# Stepwise mutation of a nanobody against a bacterial DUF1330 protein

Target, a bacterial DUF1330 domain-containing protein: MRYARAIIGTHRNRPLHDFMPDSAPAYLIGHITIKDEAKWARYRAGVPATLEPWGGELVFRGRRAAVLAGHHDATDTVVLRFPDLASLQGWFNSSAYQALIPVREQAADVVLVAYES

Starting nanobody (VHH): QVQLQESGGGLVQAGGSLRLSCTTSGFTSRILELSWFRQAPGEEREFVGEILVRSGSTRYADSVKGRFTISRDNAKNTFYLQMNSLKTEDTAVYYCARELSWSASSGVPSSDPWGQGTQVTVSS

Here is the predicted structure of the unmutated complex.
Amino acid sequence: MRYARAIIGTHRNRPLHDFMPDSAPAYLIGHITIKDEAKWARYRAGVPATLEPWGGELVFRGRRAAVLAGHHDATDTVVLRFPDLASLQGWFNSSAYQALIPVREQAADVVLVAYES
Amino acid sequence: QVQLQESGGGLVQAGGSLRLSCTTSGFTSRILELSWFRQAPGEEREFVGEILVRSGSTRYADSVKGRFTISRDNAKNTFYLQMNSLKTEDTAVYYCARELSWSASSGVPSSDPWGQGTQVTVSS
């Protein structure tokens, strides 16, 4: 949240907290345990086209190299960024993305979490 | 776009060796990951192995570990699958597949990640 100190000379001291809203990006973080590599390759190949209308971008894709503390069983992680949470939600609920879910479920166990920033 | 073409398949006796090639063209600097799969008639495609392009790290299916090796020749935009100690069970059409980096500026990659395939037949 950005707070601007406003000088409001008359009635409003705008508390200012004047909250000057910015469009804040939202992030999807996915942790993936692959069950069927061929179906996973097909799923991954289809995802970028579903993201484009919603402004989604691939920020990070990685394979677990080590667990440095705690427990983490997933082998792969993805981070997607969207212009705002509504865009992320629109993408997830879109018919184009939803059509990929059957193959996703056969391909991997996933934990997909949306985050505000 | 990135195009993939497999080659190097053929007939080989059990216990023999064969090297497959996956030649890439187009915007090949965007390749993040290159994988090999195989498919015998009437079966689903089976993962063979993959290489993470930047690190060179590889991993393999248990059925081929120790016998197959993936490598890359950057100068020729080519990835290789070296197959040693071949068994009749390795008979299949072999495909390479890729995953690309992308962003709004780079464009959306094609949804078809596969090459055309090359037949490997291992005779006893």
């Amino acid at each position: 949240m950005r707070y601007a100190r406003a000088i409001i000379g008359t009635h409003r001291n705008r508390p200012l907290h004047d909250f000057m809203p910015d469009s804040a990006p939202a992030y999807l973080i996915g942790h993936i345990t692959i069950k069927d590599e061929a179906k996973w390759a097909r799923y991954r190949a289809g995802v970028p086209a579903t993201l484009e209308p919603w402004g989604g971008e691939l920020v990070f894709r990685g394979r677990r190299a080590a667990v440095l503390a705690g427990h983490h069983d997933a082998t792969d992680t993805v981070v997607l960024r969207f212009p705002d949470l509504a865009s992320l939600q629109g993408w997830f609920n879109s018919s184009a993305y939803q059509a990929l879910i059957p193959v996703r479920e056969q391909a991997a166990d996933v934990v997909l979490v949306a985050y505000e920033s | 776009q990135v195009q993939l073409q497999e080659s190097g398949g053929g007939l080989v006796q059990a216990g023999g060796s064969l090297r497959l090639s996956c030649t890439t063209s187009g915007f090949t600097s965007r390749i993040l990951e290159l994988s090999w799969f195989r498919q015998a008639p009437g079966e689903e495609r089976e993962f063979v192995g993959e290489i993470l392009v930047r690190s060179g790290s590889t991993r393999y299916a248990d059925s081929v570990k120790g016998r197959f090796t993936i490598s890359r020749d950057n100068a020729k935009n080519t990835f290789y699958l070296q197959m040693n100690s071949l068994k009749t069970e390795d008979t299949a059409v072999y495909y390479c597949a890729r995953e690309l980096s992308w962003s709004a500026s780079s464009g959306v990659p094609s949804s078809d990640p596969w090459g055309q395939g090359t037949q490997v037949t291992v005779s006893s």

The target site combines a helical stretch from Glu37 to Glu52 with strand residues including Glu57, Leu58, Arg61 and Arg63. Initially, the binder's framework aromatics cover target Glu37, Ala38 and Ala41, while CDR3 extends over target Ala45 and Pro48 to Leu58. Binder Glu33, Glu50 and Glu99 form salt bridges within a basic patch made of target Arg44, Arg61 and Arg63.

All structures and outcomes are computed predictions, and none has been tested experimentally. Residues are numbered sequentially along each chain, without an antibody numbering scheme. Each step is compared with the parent, the best design so far.

## 1. Glutamate 99 to proline

Mutating binder glutamate 99 to proline in CDR3 makes predicted affinity fall sharply. Glu99 lies against target Arg44 and Arg61 and forms salt bridges with both, whereas the variant cannot be placed reliably. Proline probably lacks the reach to pack against these arginines and may also distort the loop.

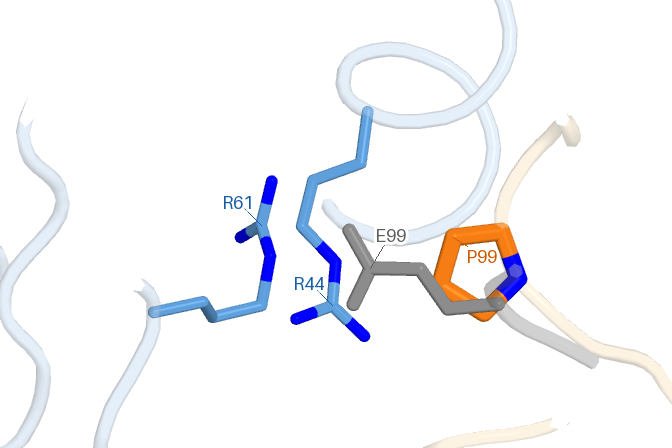
Glutamate 99 to proline, overlaid on the parent's pose near target Arg44 and Arg61, with the old side chain gray, the new one orange and target residues blue. Throughout, dashed lines are the polar contacts of just the one model drawn; a bond that most other predictions lack is treated as absent in the text.

## 2. Arginine 59 to glycine and serine 110 to phenylalanine

This step changes binder arginine 59 to glycine in CDR2 and serine 110 to phenylalanine in CDR3, and it ranks far worse. In the parent, Arg59 pairs with target Glu37 near the like-charged target Arg63, and Ser110 only grazes target Ala45. No dependable pose emerges for the variant. The lost charge, the added bulk or both could be responsible.

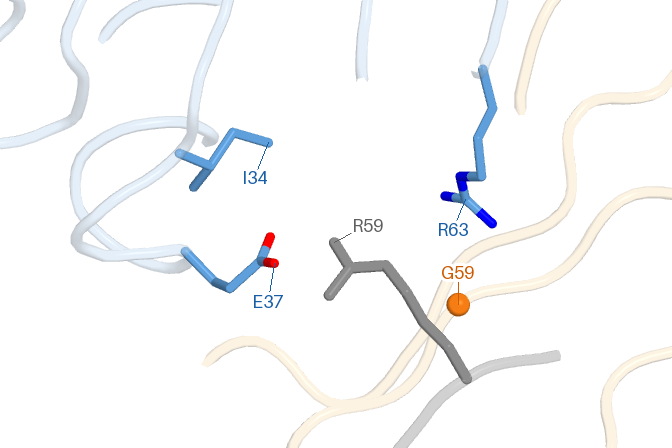
Arginine 59 to glycine, with target Ile34, Glu37 and Arg63.

## 3. Glutamate 50 to aspartate and arginine 59 to lysine

With two CDR2 mutations, glutamate 50 to aspartate and arginine 59 to lysine, predicted affinity rises substantially. Both salt bridges persist, Asp50 to target Arg63 and Lys59 to target Glu37, as do the nearby like charges. Lys59 additionally packs against target Arg63. Smaller side chains may fit this crowded charge network better, although neither mutation can be credited alone. Both are carried forward.

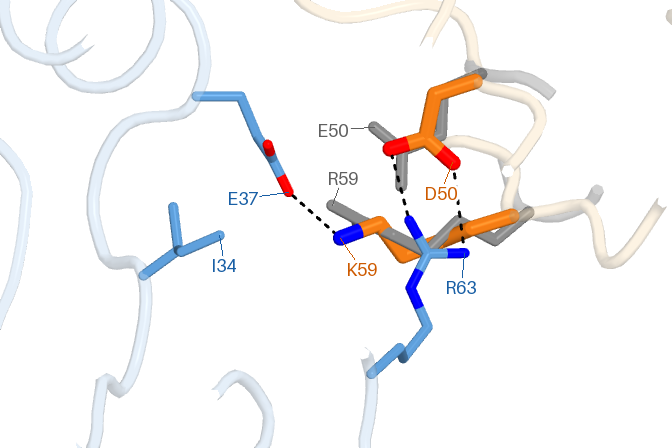
Glutamate 50 to aspartate and arginine 59 to lysine, with target Ile34, Glu37 and Arg63.

## 4. Tryptophan 102 to tyrosine

Changing tryptophan 102 to tyrosine in CDR3 is predicted to be helpful. The parent's tryptophan rests on target Pro48, Leu51 and Glu52. Tyrosine keeps the first two contacts and makes a backbone-to-backbone hydrogen bond with target Leu58, while the backbone of binder Ala104 gains a hydrogen bond to target Glu57. The smaller ring may let the loop settle against the strand. Tyr102 is retained.

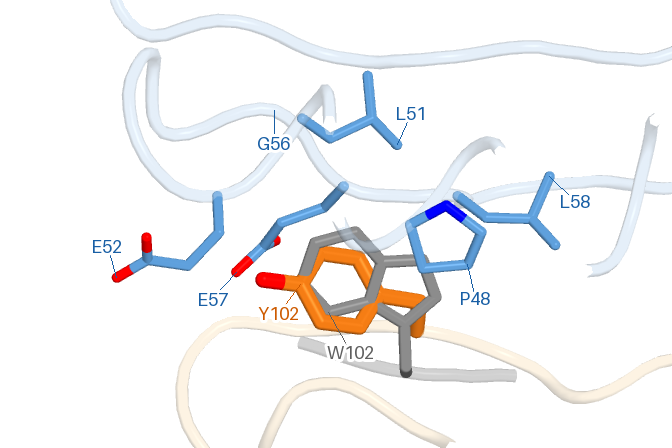
Tryptophan 102 to tyrosine, with target Pro48, Leu51, Glu52, Glu57 and Leu58.

## 5. Leucine 52 to histidine

On mutating leucine 52 to histidine in CDR2, computed binding goes down markedly. Histidine preserves leucine's packing against target Arg63 and adds a hydrogen bond to the backbone of target Arg61. However, binder Lys59 loses its packing against target Arg63, as does binder Trp114 against target Ala41. The new polar contact apparently fails to offset the disturbance.

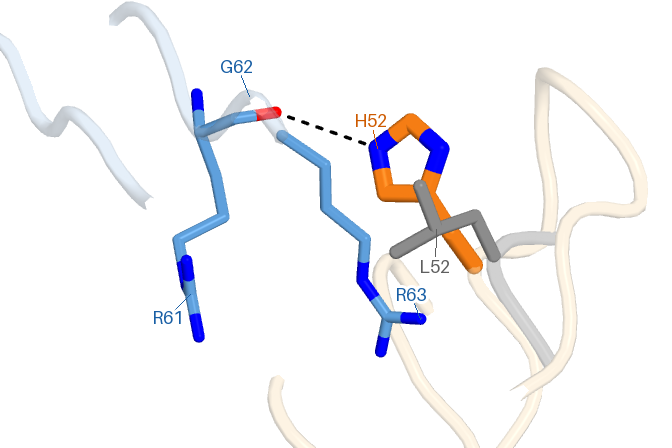
Leucine 52 to histidine, with target Arg61, Gly62 and Arg63.

## 6. Serine 111 to valine

The CDR3 mutation serine 111 to valine ranks far worse. Serine brushes target Ala45 and Gly46, and valine brushes only Ala45. Elsewhere, binder Glu33 loses a salt bridge to target Arg61. The slight local contacts do not explain so large an effect.

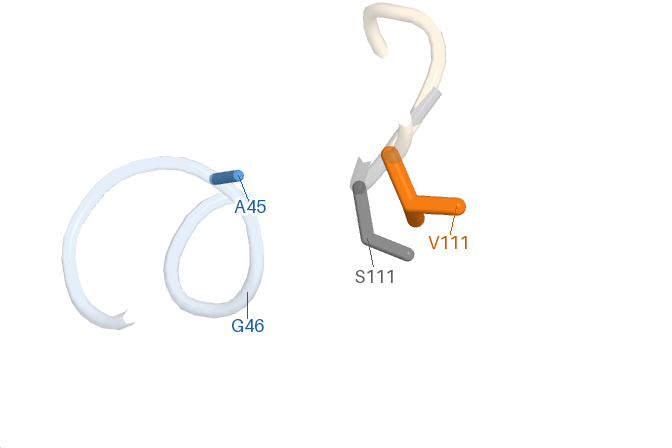
Serine 111 to valine, with target Ala45 and Gly46.

## 7. Proline 109 to arginine

Changing proline 109 to arginine in CDR3 greatly decreases predicted affinity. The proline sits against target Pro48, whereas arginine only just reaches target Glu52. Binder Val108 also loses its contacts with target Ala49 and Glu52. The compact, rigid ring probably helps hold this segment against the helix.

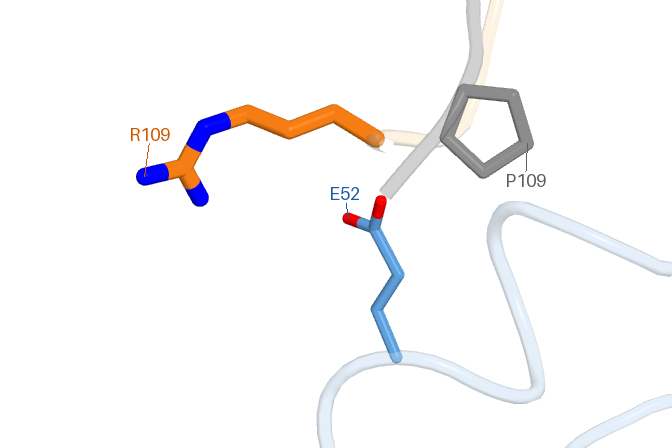
Proline 109 to arginine near target Glu52, with the parent overlaid on the variant's pose.

## 8. Leucine 52 to glutamate

Mutating leucine 52 to glutamate in CDR2 is predicted to be very harmful. Leucine lies along target Arg63, so an acid might seem a natural substitute, yet the variant has no reliable placement. Together with the histidine result, this suggests that the position needs nonpolar packing against the arginine.

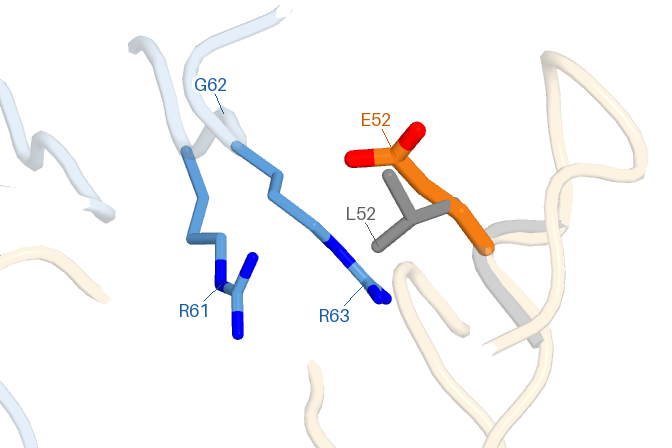
Leucine 52 to glutamate, overlaid on the parent's pose near target Arg61, Gly62 and Arg63.

## 9. Proline 113 to threonine

When CDR3 carries the mutation proline 113 to threonine, predicted affinity falls steeply. Proline rests on target Ala45, but threonine makes no persistent target contact, and neighbouring binder Trp114 loses its packing against target Ala41. Proline may both cover the small alanine and position the adjoining framework.

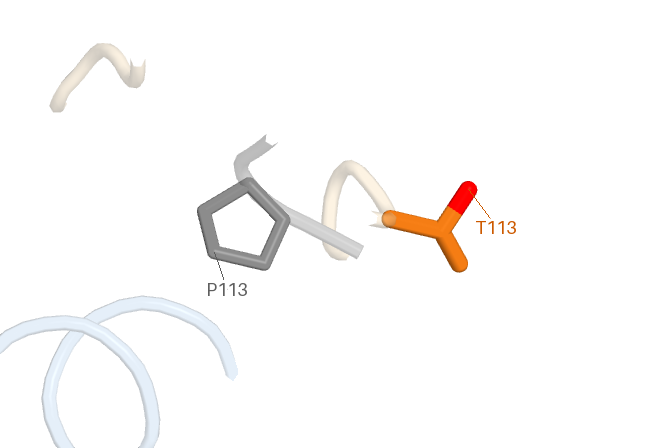
Proline 113 to threonine, with the parent overlaid on the variant's pose and no target residue close enough to draw.

## 10. Valine 108 to glycine

Changing valine 108 to glycine in CDR3 sends computed binding far down. Valine covers target Pro48, Ala49 and Glu52, and glycine maintains none of these contacts. The hydrogen bonds from binder Tyr102 and Ala104 to the target strand also disappear, as does the salt bridge from binder Glu33 to target Arg61. Less packing and more flexibility plausibly unsettle the whole loop.

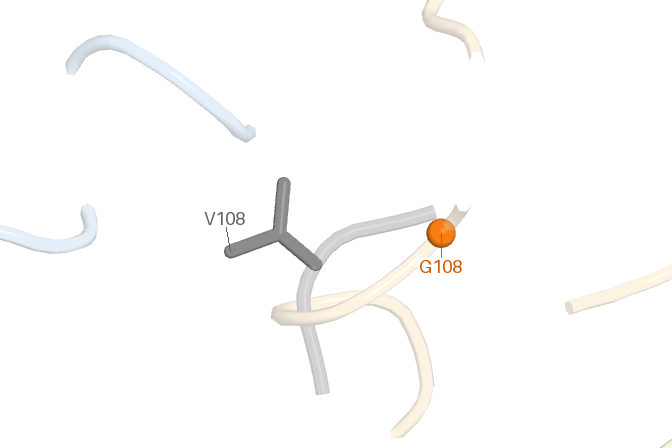
Valine 108 to glycine, with the parent overlaid on the variant's pose and no target residue near enough to show.

## 11. Alanine 104 to proline

With the mutation alanine 104 to proline in CDR3, predicted affinity increases. Proline has no amide hydrogen, and it replaces alanine's backbone hydrogen bond to target Glu57 with packing against that residue. Binder Val108 loses its contact with target Pro48. The new packing and a stiffer loop may outweigh these losses. Pro104 joins the parent.

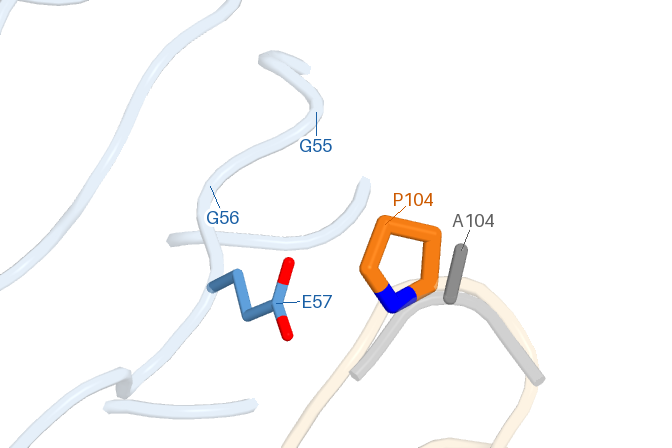
Alanine 104 to proline, with target Gly55, Gly56 and Glu57.

## 12. Aspartate 50 to tryptophan and serine 111 to isoleucine

A variant combining aspartate 50 to tryptophan in CDR2 with serine 111 to isoleucine in CDR3 ranks worse. Tryptophan trades the salt bridge with target Arg63 for packing, and binder Lys59 loses its contacts with target Glu37 and Arg63. Isoleucine, like serine, only skims target Ala45 and Gly46. A new salt bridge from binder Glu44 to target Lys39 appears not to compensate. Disrupted CDR2 charge pairing is a plausible cause, but the two mutations cannot be separated.

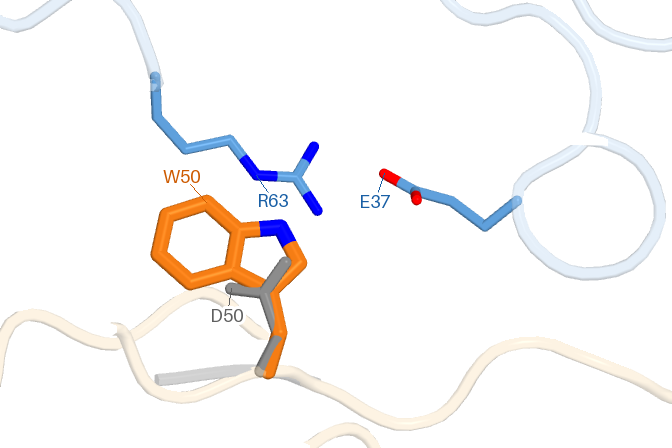
Aspartate 50 to tryptophan, with target Glu37 and Arg63.

## 13. Glutamate 99 to tyrosine

Mutating glutamate 99 to tyrosine in CDR3 is predicted to be harmless, leaving the ranking about unchanged. Tyrosine gives up the salt bridges to target Arg44 and Arg61 but still packs against both and reaches target Leu58. Binder Val108 also regains target Pro48. Packing seems able to replace charge here. The parent keeps Glu99.

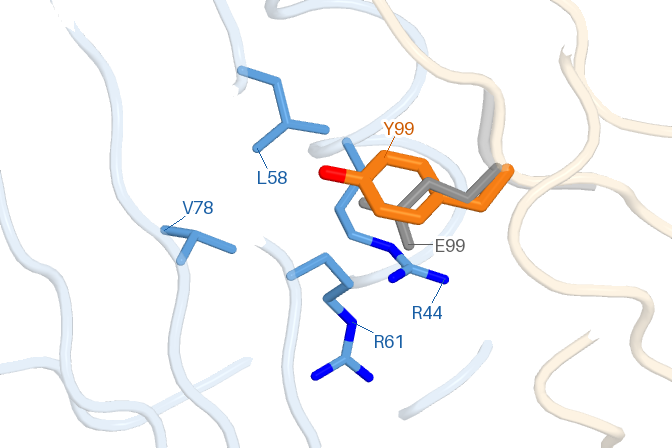
Glutamate 99 to tyrosine, with target Arg44, Leu58, Arg61 and Val78.

## 14. Tyrosine 102 to alanine

After the CDR3 mutation tyrosine 102 to alanine, predicted affinity decreases sharply. In this parent, tyrosine covers target Pro48, Leu51 and Glu52 and shares a backbone hydrogen bond with target Leu58. Alanine merely grazes target Glu57 and Leu58, and binder Ser103 and Val108 lose packing too. Although binder Leu32 and Phe37 gain contacts, the ring appears necessary to anchor the loop.

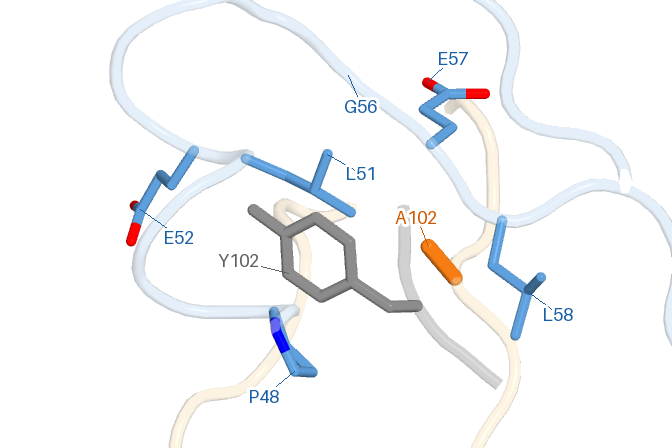
Tyrosine 102 to alanine, with target Pro48, Leu51, Glu52, Glu57 and Leu58.

## 15. Proline 109 to valine

Changing proline 109 to valine in CDR3 makes computed binding go down. Valine loses proline's contact with target Pro48 and finds no lasting replacement, although binder Ser111 now packs against target Ala45. As arginine also fares poorly here, proline's shape probably matters beyond its nonpolar character.

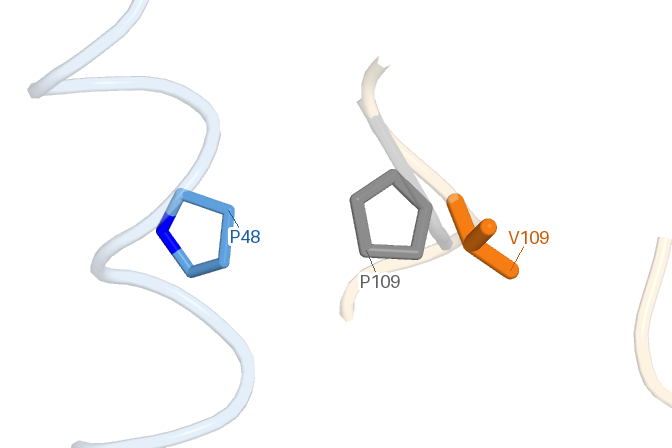
Proline 109 to valine, with target Pro48.

## The final design and what the target favors

The best design is the variant from step 11, which ranks far better than the start and has a confidently predicted interface. It carries glutamate 50 to aspartate, arginine 59 to lysine, tryptophan 102 to tyrosine and alanine 104 to proline.

Final nanobody: QVQLQESGGGLVQAGGSLRLSCTTSGFTSRILELSWFRQAPGEEREFVGDILVRSGSTKYADSVKGRFTISRDNAKNTFYLQMNSLKTEDTAVYYCARELSYSPSSGVPSSDPWGQGTQVTVSS

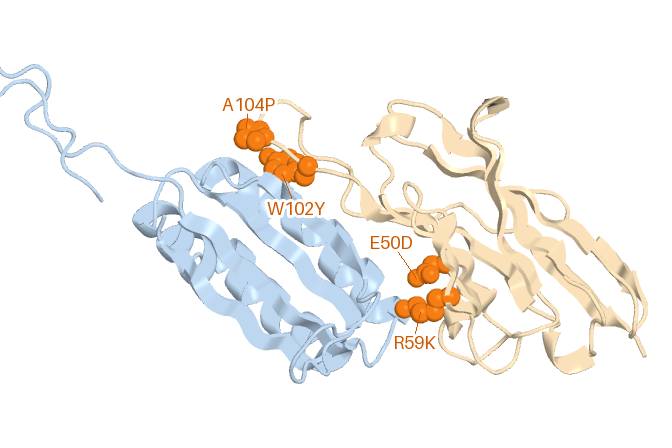
The final complex, with the target pale blue, the binder pale orange and side chains that differ from the start as orange spheres.

The predictions favor a firmly shaped CDR3 spanning the target's helix and strand. Binder position 102 suits an aromatic ring against target Pro48 and Leu51, preferably tyrosine. Prolines at binder positions 104, 109 and 113 meet target Glu57, Pro48 and Ala45, respectively, and binder Val108 covers target Ala49 and Glu52. Framework Phe37, Phe47 and Trp114 cover the start of the helical stretch, although no step tests them.

Around the target's arginines, the predictions favor both charge pairing and packing. Binder Asp50 and Lys59 together complement target Arg63 and Glu37, with nonpolar binder Leu52 alongside. Binder Glu33, also untested, pairs with target Arg44, Arg61 and Arg63, while binder position 99 accepts glutamate or tyrosine.

In the binder, the predictions argue against polar residues at 52, proline at 99, stripping the side chain at 102 or 108, replacing Pro109 or Pro113, and valine at 111. They also disfavor Gly59 combined with Phe110, and Trp50 combined with Ile111.